Designing a minibinder against YceD

The target was YceD, the large ribosomal RNA subunit accumulation protein from Succinivibrionaceae, possibly as a single domain. Its site combined a hydrophobic helical surface with neighboring strands, loops and acidic side chains. All structures and outcomes here were computed, and no assay was involved.

Target sequence: MQKVKIPQKVDPRYTAAKRLDYVGIIPKEKLERLQGIVEEIVEDAEVRLTFGVDLQGITAIEGSVGTAVKCVCQRCGELFDLKLNSEIRYTPDLKKVEELGLEDLYDYVEVDEFGEVDLYQILEDELILSLPSSPRHEDADCPEGGKEWVAGEFIEPEKANPFAVLSKLKSK

Starting binder, 65 residues in two helices: QQTAKAQKRQLKRLQREFKKLLEKYEENGYASAPVRQQAIIILQAIIILLEPQARRERKKQASSQ

Folding the sequences together gives this model.
């Protein structure tokens, strides 16, 4: 199955009036900012976008972007694969959204002097924002994940942890 | 999905995390690869969250003239 590149720039109002949709990719080579953050971008970003005008007359860009990257695990220091995904709901209609009290439903996207949005830029922003600040393996497969106390190692864990008080004293 | 209110909360959280990271660096006196990656992630997220606010304010000033 061939995957098609989405356009880099679109006029969101024209595209929404025509109710055009995009299903395709951003080539990983175009994700230069993300590449500067992670160790490797494993696959092209997959994109689904629906442009339309909602019942309130607001131009809406809805969809998702996702990819996979390699990061250094913050617990053990080894490389691991991390999936990134973000759902989006954008509008260029900031004033209308504010007038209708709908600020909590939409993210604002700025159009340039030609009335266009750079989709690669905003979707790469979404991918970067979806990164956890402290990436780690999610499961026990992390080499350092075995630092838990095992019941067979000590058998009298009945007393309160005396060091919990020290944690509270460091709250300043 | 991020509203303006959610972006402000995320920015506050990222700023607190960056402060904790600086404290960890001062205590250890080095920046390991995981610490460097964490710092890069946080700084890039802060830049992304601050840039639209700065552009929006410049637009408001231009249109009021």
């Amino acid at each position: 199955m061939q995957k098609v590149k989405i356009p880099q720039k679109v006029d969101p109002r024209y595209t929404a009036a025509k109710r055009l949709d995009y299903v395709g990719i951003i080539p990983k080579e175009k994700l230069e900012r993300l590449q500067g953050i992670v160790e490797e971008i494993v696959e092209d970003a997959e994109v689904r976008l629906t442009f339309g005008v909602d019942l309130q007359g607001i131009t809406a860009i809805e969809g998702s972007v996702g990819t996979a990257v390699k990061c250094v695990c913050q617990r053990c220091g080894e490389l691991f694969d991390l999936k990134l995904n973000s759902e989006i709901r954008y509008t260029p209609d900031l004033k209308k959204v504010e007038e209708l009290g709908l600020e909590d439903l939409y993210d604002y996207v700025e159009v340039d002097e030609f009335g266009e949005v750079d989709l690669y830029q905003i979707l790469e922003d979404e991918l970067i924002l979806s990164l956890p600040s402290s990436p780690r393996h999610e499961d026990a497969d992390c080499p350092e994940g075995g630092k838990e106390w095992v019941a067979g190692e000590f058998i009298e864990p009945e007393k309160a942890n005396p060091f919990a008080v020290l944690s509270k004293l460091k709250s300043k | 999905q991020q509203t303006a209110k959610a972006q402000k909360r995320q920015l506050k959280r990222l700023q607190r995390e960056f402060k904790k990271l600086l404290e960890k660096y001062e205590e250890n006196g080095y920046a390991s690869a995981p610490v460097r990656q964490q710092a890069i992630i946080i700084l890039q997220a802060i830049i992304i969250l601050l840039e639209p606010q700065a552009r929006r304010e410049r637009k408001k000033q231009a249109s009021s003239q």

Initially the binder's second helix made most of the contact, setting Ile41 against the target's Ile37, Leu131 and Pro135, and Ile48 against its Asp125, Ile128 and Leu129. Each candidate changed binder residues in the incumbent, the best design so far.

The first candidate, bearing threonine in place of Glu17 and aspartate in place of Gln38, underperformed the incumbent in prediction. Glu17, on the first helix, had hydrogen-bonded to the target's Ser133, while Gln38, on the second, had grazed the same loop. Threonine may have been too short to keep that bond, but no reliable placement emerged to show it.

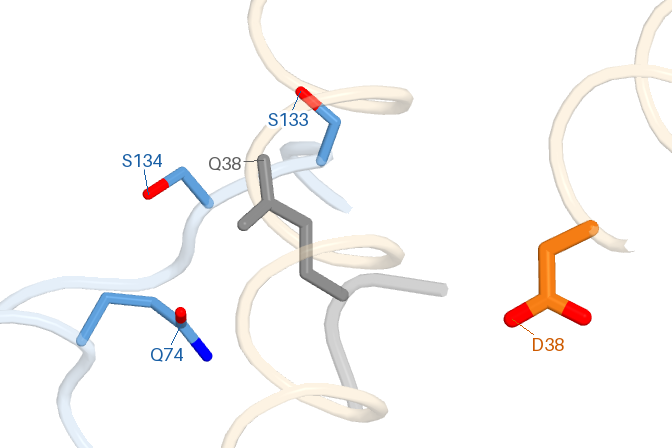
Aspartate in place of Gln38, overlaid on the earlier pose by the target's Gln74, Ser133 and Ser134, with the old side chain gray, the new one orange and target residues blue. These views use one predicted model apiece and draw its polar contacts as dashes; the text goes by what most predictions agree on, which may be fewer bonds.

Asparagine in place of both Thr3 and Gln38 was predicted to destabilize the complex. Thr3 had only brushed the target's acidic stretch from Glu103 to Asp107. Such light contacts did not explain the loss, and the candidate could not be placed with confidence.

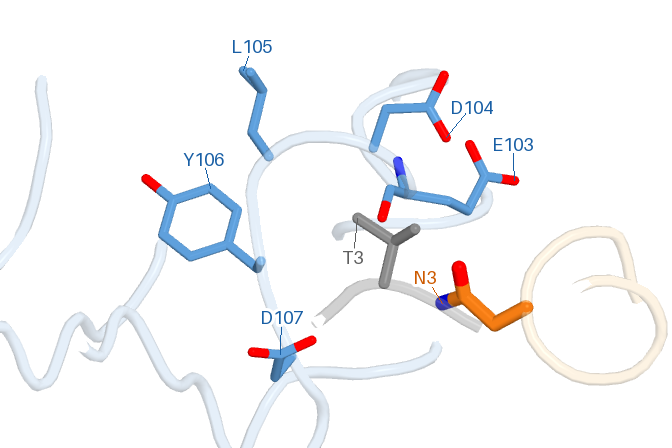
Asparagine in place of Thr3, overlaid on the earlier pose beside target residues Glu103 to Asp107.

With valine in place of Thr3 and arginine in place of Ala6, predicted affinity was gained. Valine found no lasting partner, but arginine reached where alanine could not, forming salt bridges with the target's Asp107 and Glu126. The binder shifted, bringing its Leu22 onto the target's Phe163. Charge pairing was a plausible cause, and both changes were kept.

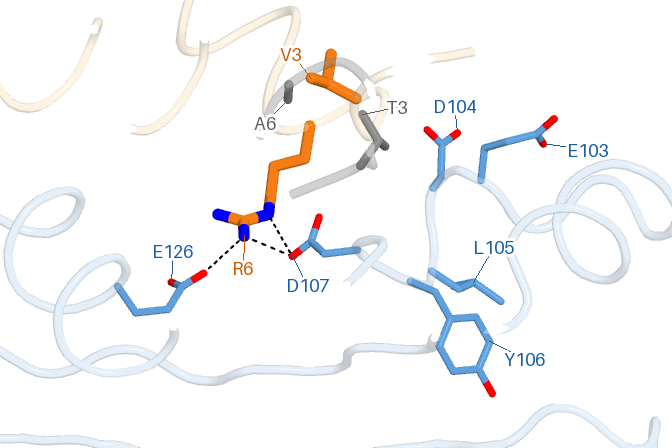
Valine in place of Thr3 and arginine in place of Ala6, with target residues Glu103 to Asp107 and Glu126.

Swapping in arginine for Glu17 and glutamate for Tyr30 gave a much weaker predicted binder, with no dependable pose. Tyr30, in the connecting loop, had rested on the target's Ala151 and Phe154, nonpolar partners ill suited to a carboxylate. Losing Glu17's hydrogen bond could also have mattered.

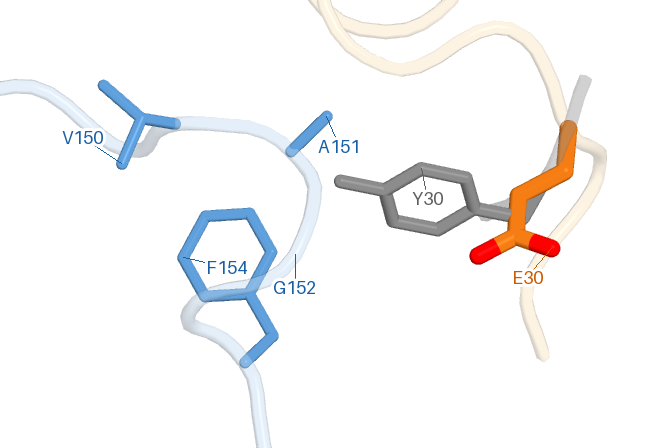
Glutamate in place of Tyr30, overlaid on the earlier pose by the target's Ala151 and Phe154.

The binder bearing arginine in place of Tyr25 and histidine in place of Gln38 fell far below the incumbent in prediction. Tyr25, on the first helix, had lain against the target's Phe163, and Gln38 against its Ser133. Giving up an aromatic pairing may have hurt, though the candidate's position was too uncertain to tell.

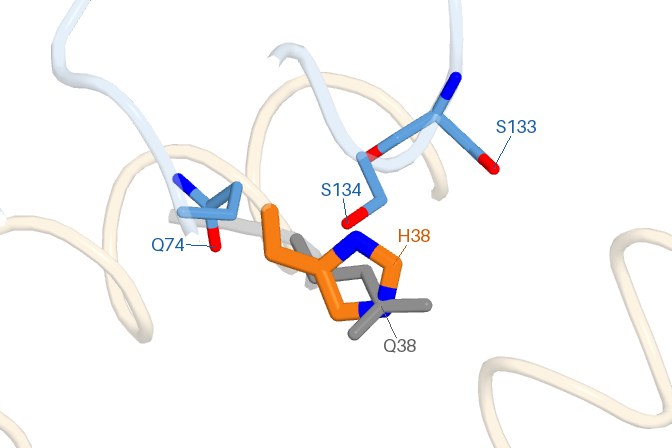
Histidine in place of Gln38, near the target's Gln74, Ser133 and Ser134.

Tyrosine in place of Arg6 and glutamine in place of Arg36 greatly destabilized the modelled complex, leaving no trustworthy pose. Arg6 had paired with the target's Asp107 and Glu126, and Arg36, on the second helix, with its Glu156. Neither neutral replacement could form a salt bridge.

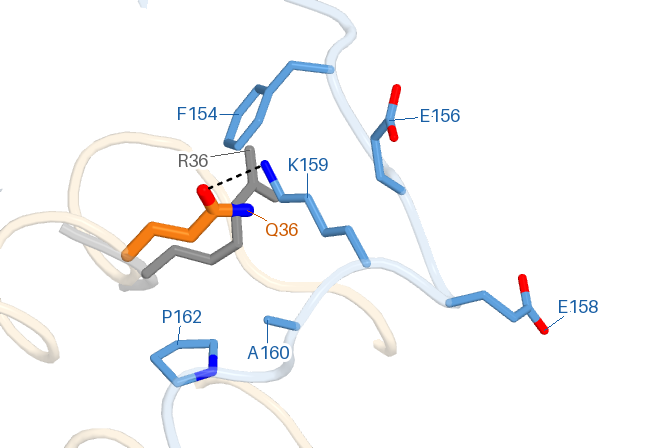
Glutamine in place of Arg36, with the target's Phe154, Glu156 and Pro162.

With arginine in place of Gln1 and tyrosine in place of Arg6, much predicted affinity was lost, and the placement was again unreliable. Gln1 had held no regular contact, so suspicion fell on removing Arg6. A positive charge at the terminus apparently did not compensate.

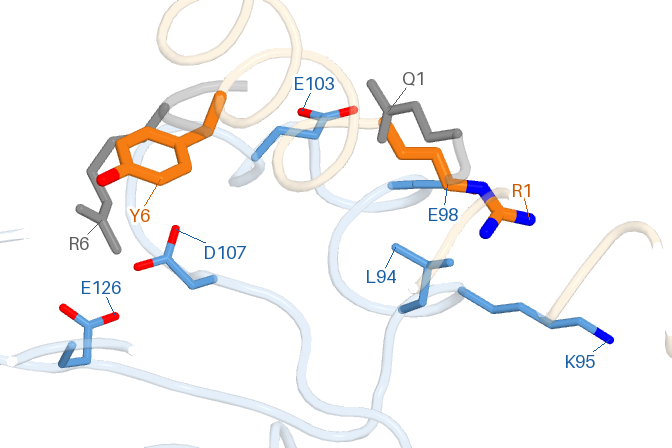
Arginine in place of Gln1 and tyrosine in place of Arg6, overlaid on the earlier pose near the target's Glu98, Asp107 and Glu126.

Swapping in methionine for Pro52 and glutamate for Arg55 produced a much stronger predicted binder. Proline had lacked a stable contact, whereas methionine met the target's Leu129 in a shifted pose. Glutamate turned a salt bridge with the target's Glu110 into a meeting of like charges, which hardly explained a gain. Relieving a proline's strain on the second helix may have outweighed that cost. Both changes were carried forward.

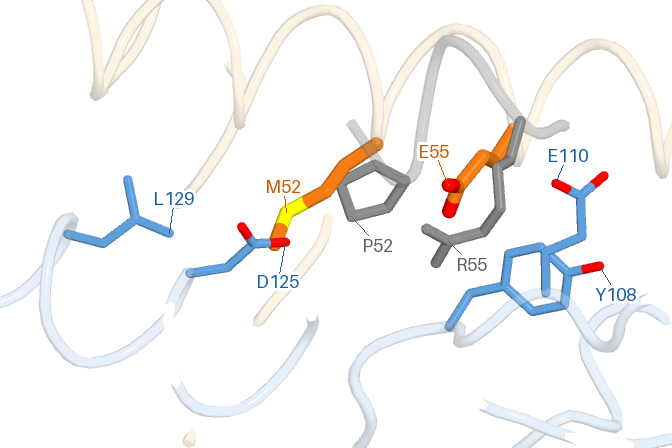
Methionine in place of Pro52 and glutamate in place of Arg55, with the old binder overlaid on the new pose by the target's Glu110 and Leu129.

The candidate bearing aspartate in place of Gln1 and asparagine in place of Gln38 was computed to underperform the incumbent. The previously free terminus now put a negative charge near the target's Glu98, a likely repulsion. Asparagine sat more closely on the target's Ser134 than glutamine had, but binder Pro34 lost its backbone hydrogen bond to the target's Gln74.

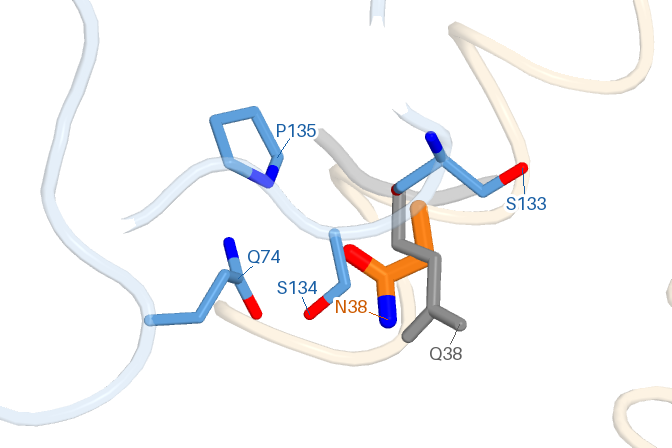
Asparagine in place of Gln38, beside the target's Gln74 and Ser133 to Pro135.

Glutamate in place of Gln37 and valine in place of Ala45, both on the second helix, were predicted to destabilize the complex severely. Gln37 had hydrogen-bonded to the backbone of the target's Val72. Glutamate lost that bond and approached the target's Glu39, probably offsetting valine's closer fit against the target's Ile128 and Leu129.

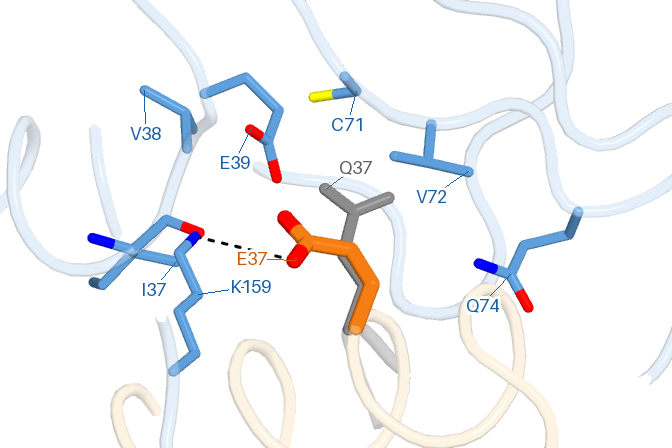
Glutamate in place of Gln37, with the target's Glu39, Cys71 and Val72.

As a result of valine in place of Ile42 and arginine in place of Glu51, predicted affinity rose. The smaller valine eased away from the target's Ser133 as the pose shifted. Glu51 had had no consistent partner, but arginine formed a salt bridge with the target's Asp125, seemingly worth the proximity of the target's Arg33. This candidate became the incumbent.

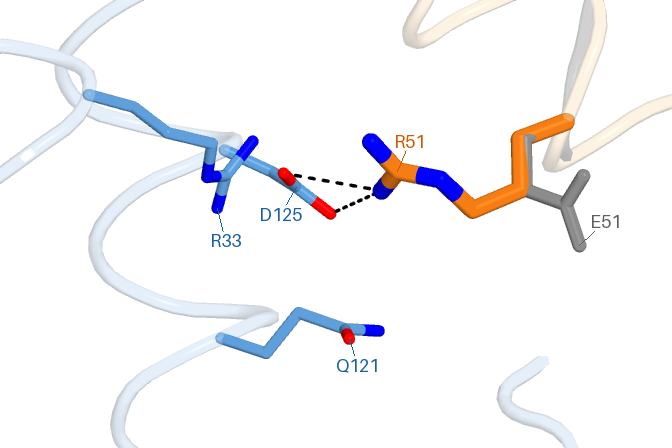
Arginine in place of Glu51, among the target's Arg33, Gln121 and Asp125.

Swapping in arginine for both Tyr25 and Ile47 left a far weaker predicted binder. Neither original residue had a persistent target contact in this incumbent, and afterward Arg25 merely skimmed the target's Leu129 in a shifted pose. The contacts offered little explanation, though disturbed packing between the binder's own helices was possible.

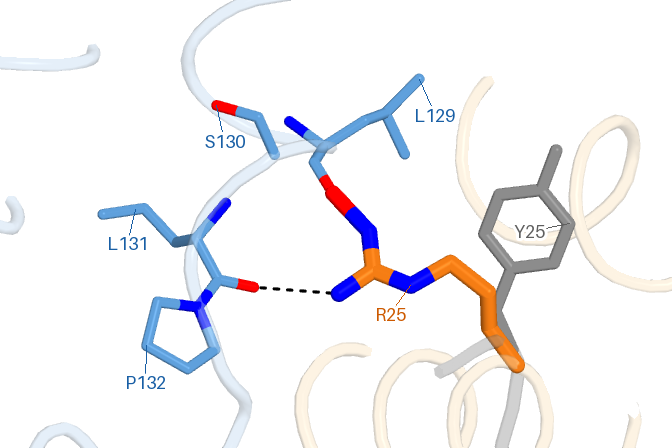
Arginine in place of Tyr25, with the old binder overlaid on the new pose near target residues Leu129 to Pro132.

The binder bearing serine in place of Gln2 and arginine in place of Gln10 outperformed the incumbent in prediction. Position 2 moved from the target's Asp104 to its Glu103, with which binder Val3 gained a backbone hydrogen bond. Unlike glutamine, the long Arg10 lay against the target's Leu129 and hydrogen-bonded to its backbone. Together these probably secured the first helix, and both changes were kept.

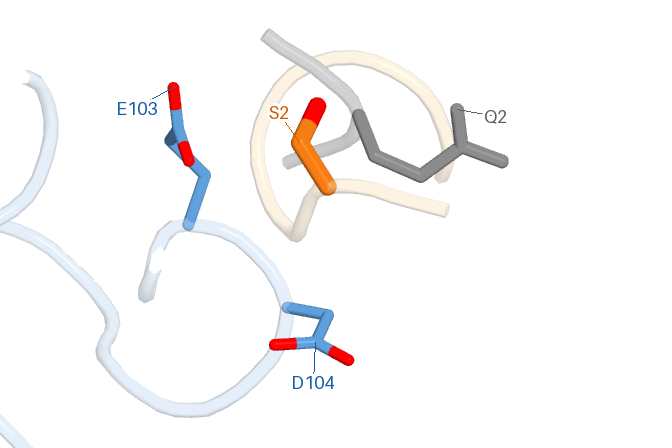
Serine in place of Gln2, beside the target's Glu103 and Asp104.

Leucine in place of Gln37 and arginine in place of Ile48 sharply destabilized the predicted complex, which took a different pose. Leucine could not hydrogen-bond to the target's Val72 and settled on its Gly36 and Ile37. Arginine gave up isoleucine's hydrophobic contact with the target's Ile128 and Leu129, only grazing its Asp125. Either loss could have been responsible.

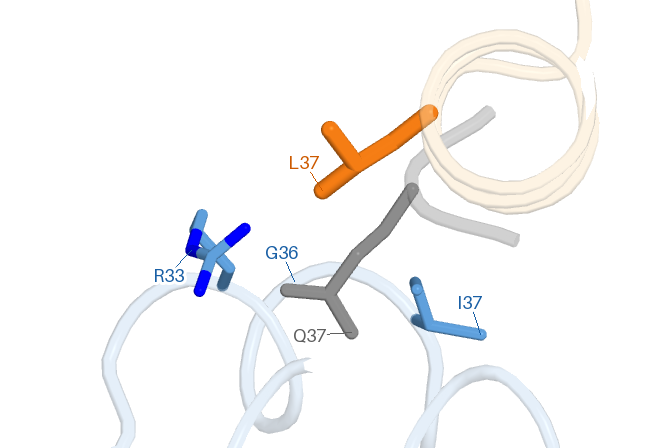
Leucine in place of Gln37, with the old binder overlaid on the new pose by the target's Arg33, Gly36 and Ile37.

With threonine in place of Ser32 and valine in place of Ile48, predicted affinity was neither appreciably gained nor lost. Loop position 32 went from no fixed partner to a faint touch on the target's Trp149. Valine retained isoleucine's partners, suggesting that a smaller branched side chain sufficed. The incumbent stayed.

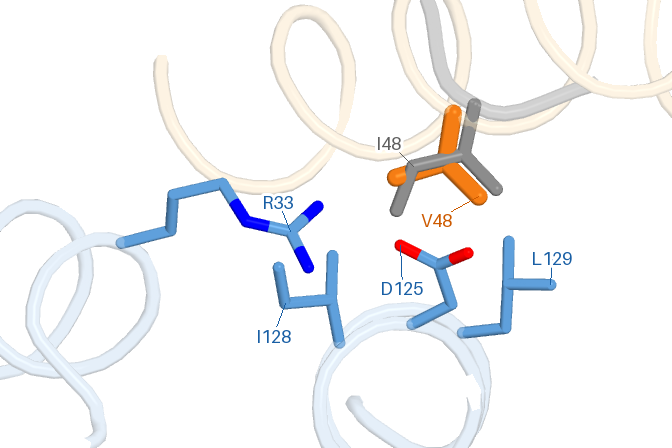
Valine in place of Ile48, against the target's Asp125, Ile128 and Leu129.

Swapping in leucine for Ile40 and valine for Ile48 gave predicted binding much like the incumbent's. Leucine, on the second helix, kept the target's Ile37 but let go of its Pro162, while valine again preserved the contacts at position 48. These conservative changes were not adopted.

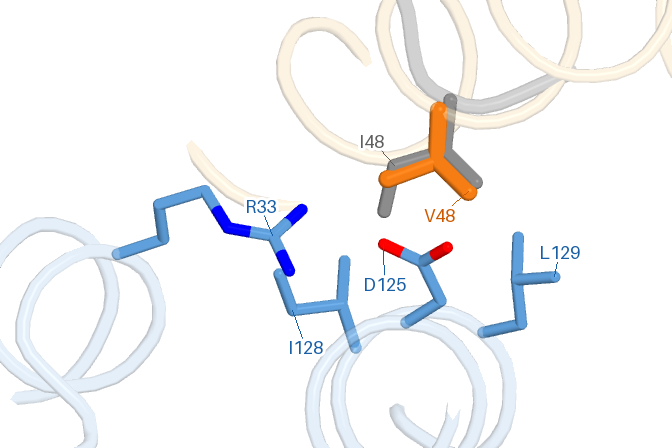
Valine in place of Ile48, with the target's Arg33, Asp125, Ile128 and Leu129.

The candidate bearing methionine in place of Leu22 and valine in place of Ala45 performed about like the incumbent in prediction, and was not kept. Methionine maintained leucine's contact with the target's Phe163. Valine lay against the target's Ile128 and Leu129, where alanine had scarcely reached. Its apparent tolerance here pointed to Glu37 as the likelier cause of the earlier loss.

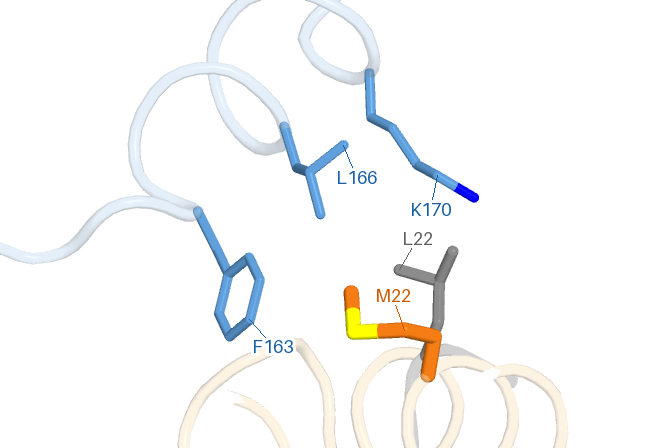
Methionine in place of Leu22, near the target's Phe163, Leu166 and Lys170.

The best design was the thirteenth candidate, carrying Ser2, Val3, Arg6, Arg10, Val42, Arg51, Met52 and Glu55. It had a confidently modelled interface and was predicted to bind far better than the start.

Final sequence: QSVAKRQKRRLKRLQREFKKLLEKYEENGYASAPVRQQAIIVLQAIIILLRMQAERERKKQASSQ

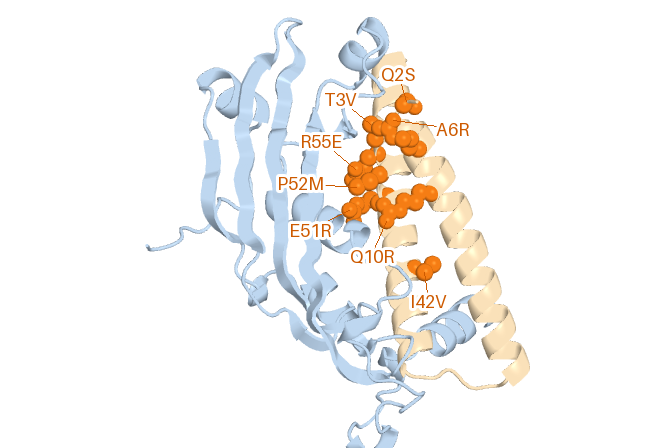
The whole final complex, with the target pale blue, the binder pale orange and side chains differing from the start as orange spheres.

Overall, the predictions favored hydrophobic binder residues at 40, 41, 48 and 49 over the target's Ile37, Ile128, Leu129 and Leu131, and nonpolar or aromatic ones at 21, 22 and 25 around its Phe163. They favored Gln37 and Glu17 for hydrogen bonds to the target's Val72 backbone and Ser133. Arginine suited binder positions 6, 10 and 51, which finally engaged the target's Asp104 backbone, Leu129 backbone and Asp125, and methionine was preferred to proline at 52.

The predictions tolerated conservative hydrophobic changes at binder positions 22, 40, 45 and 48. They disfavored replacing Arg6, Glu17, Gln37 or Gln38, and introducing charge at 25, 30, 47 or 48 or an acid near the target's Glu98. Because every change came paired with another, these preferences for individual positions remained inferences.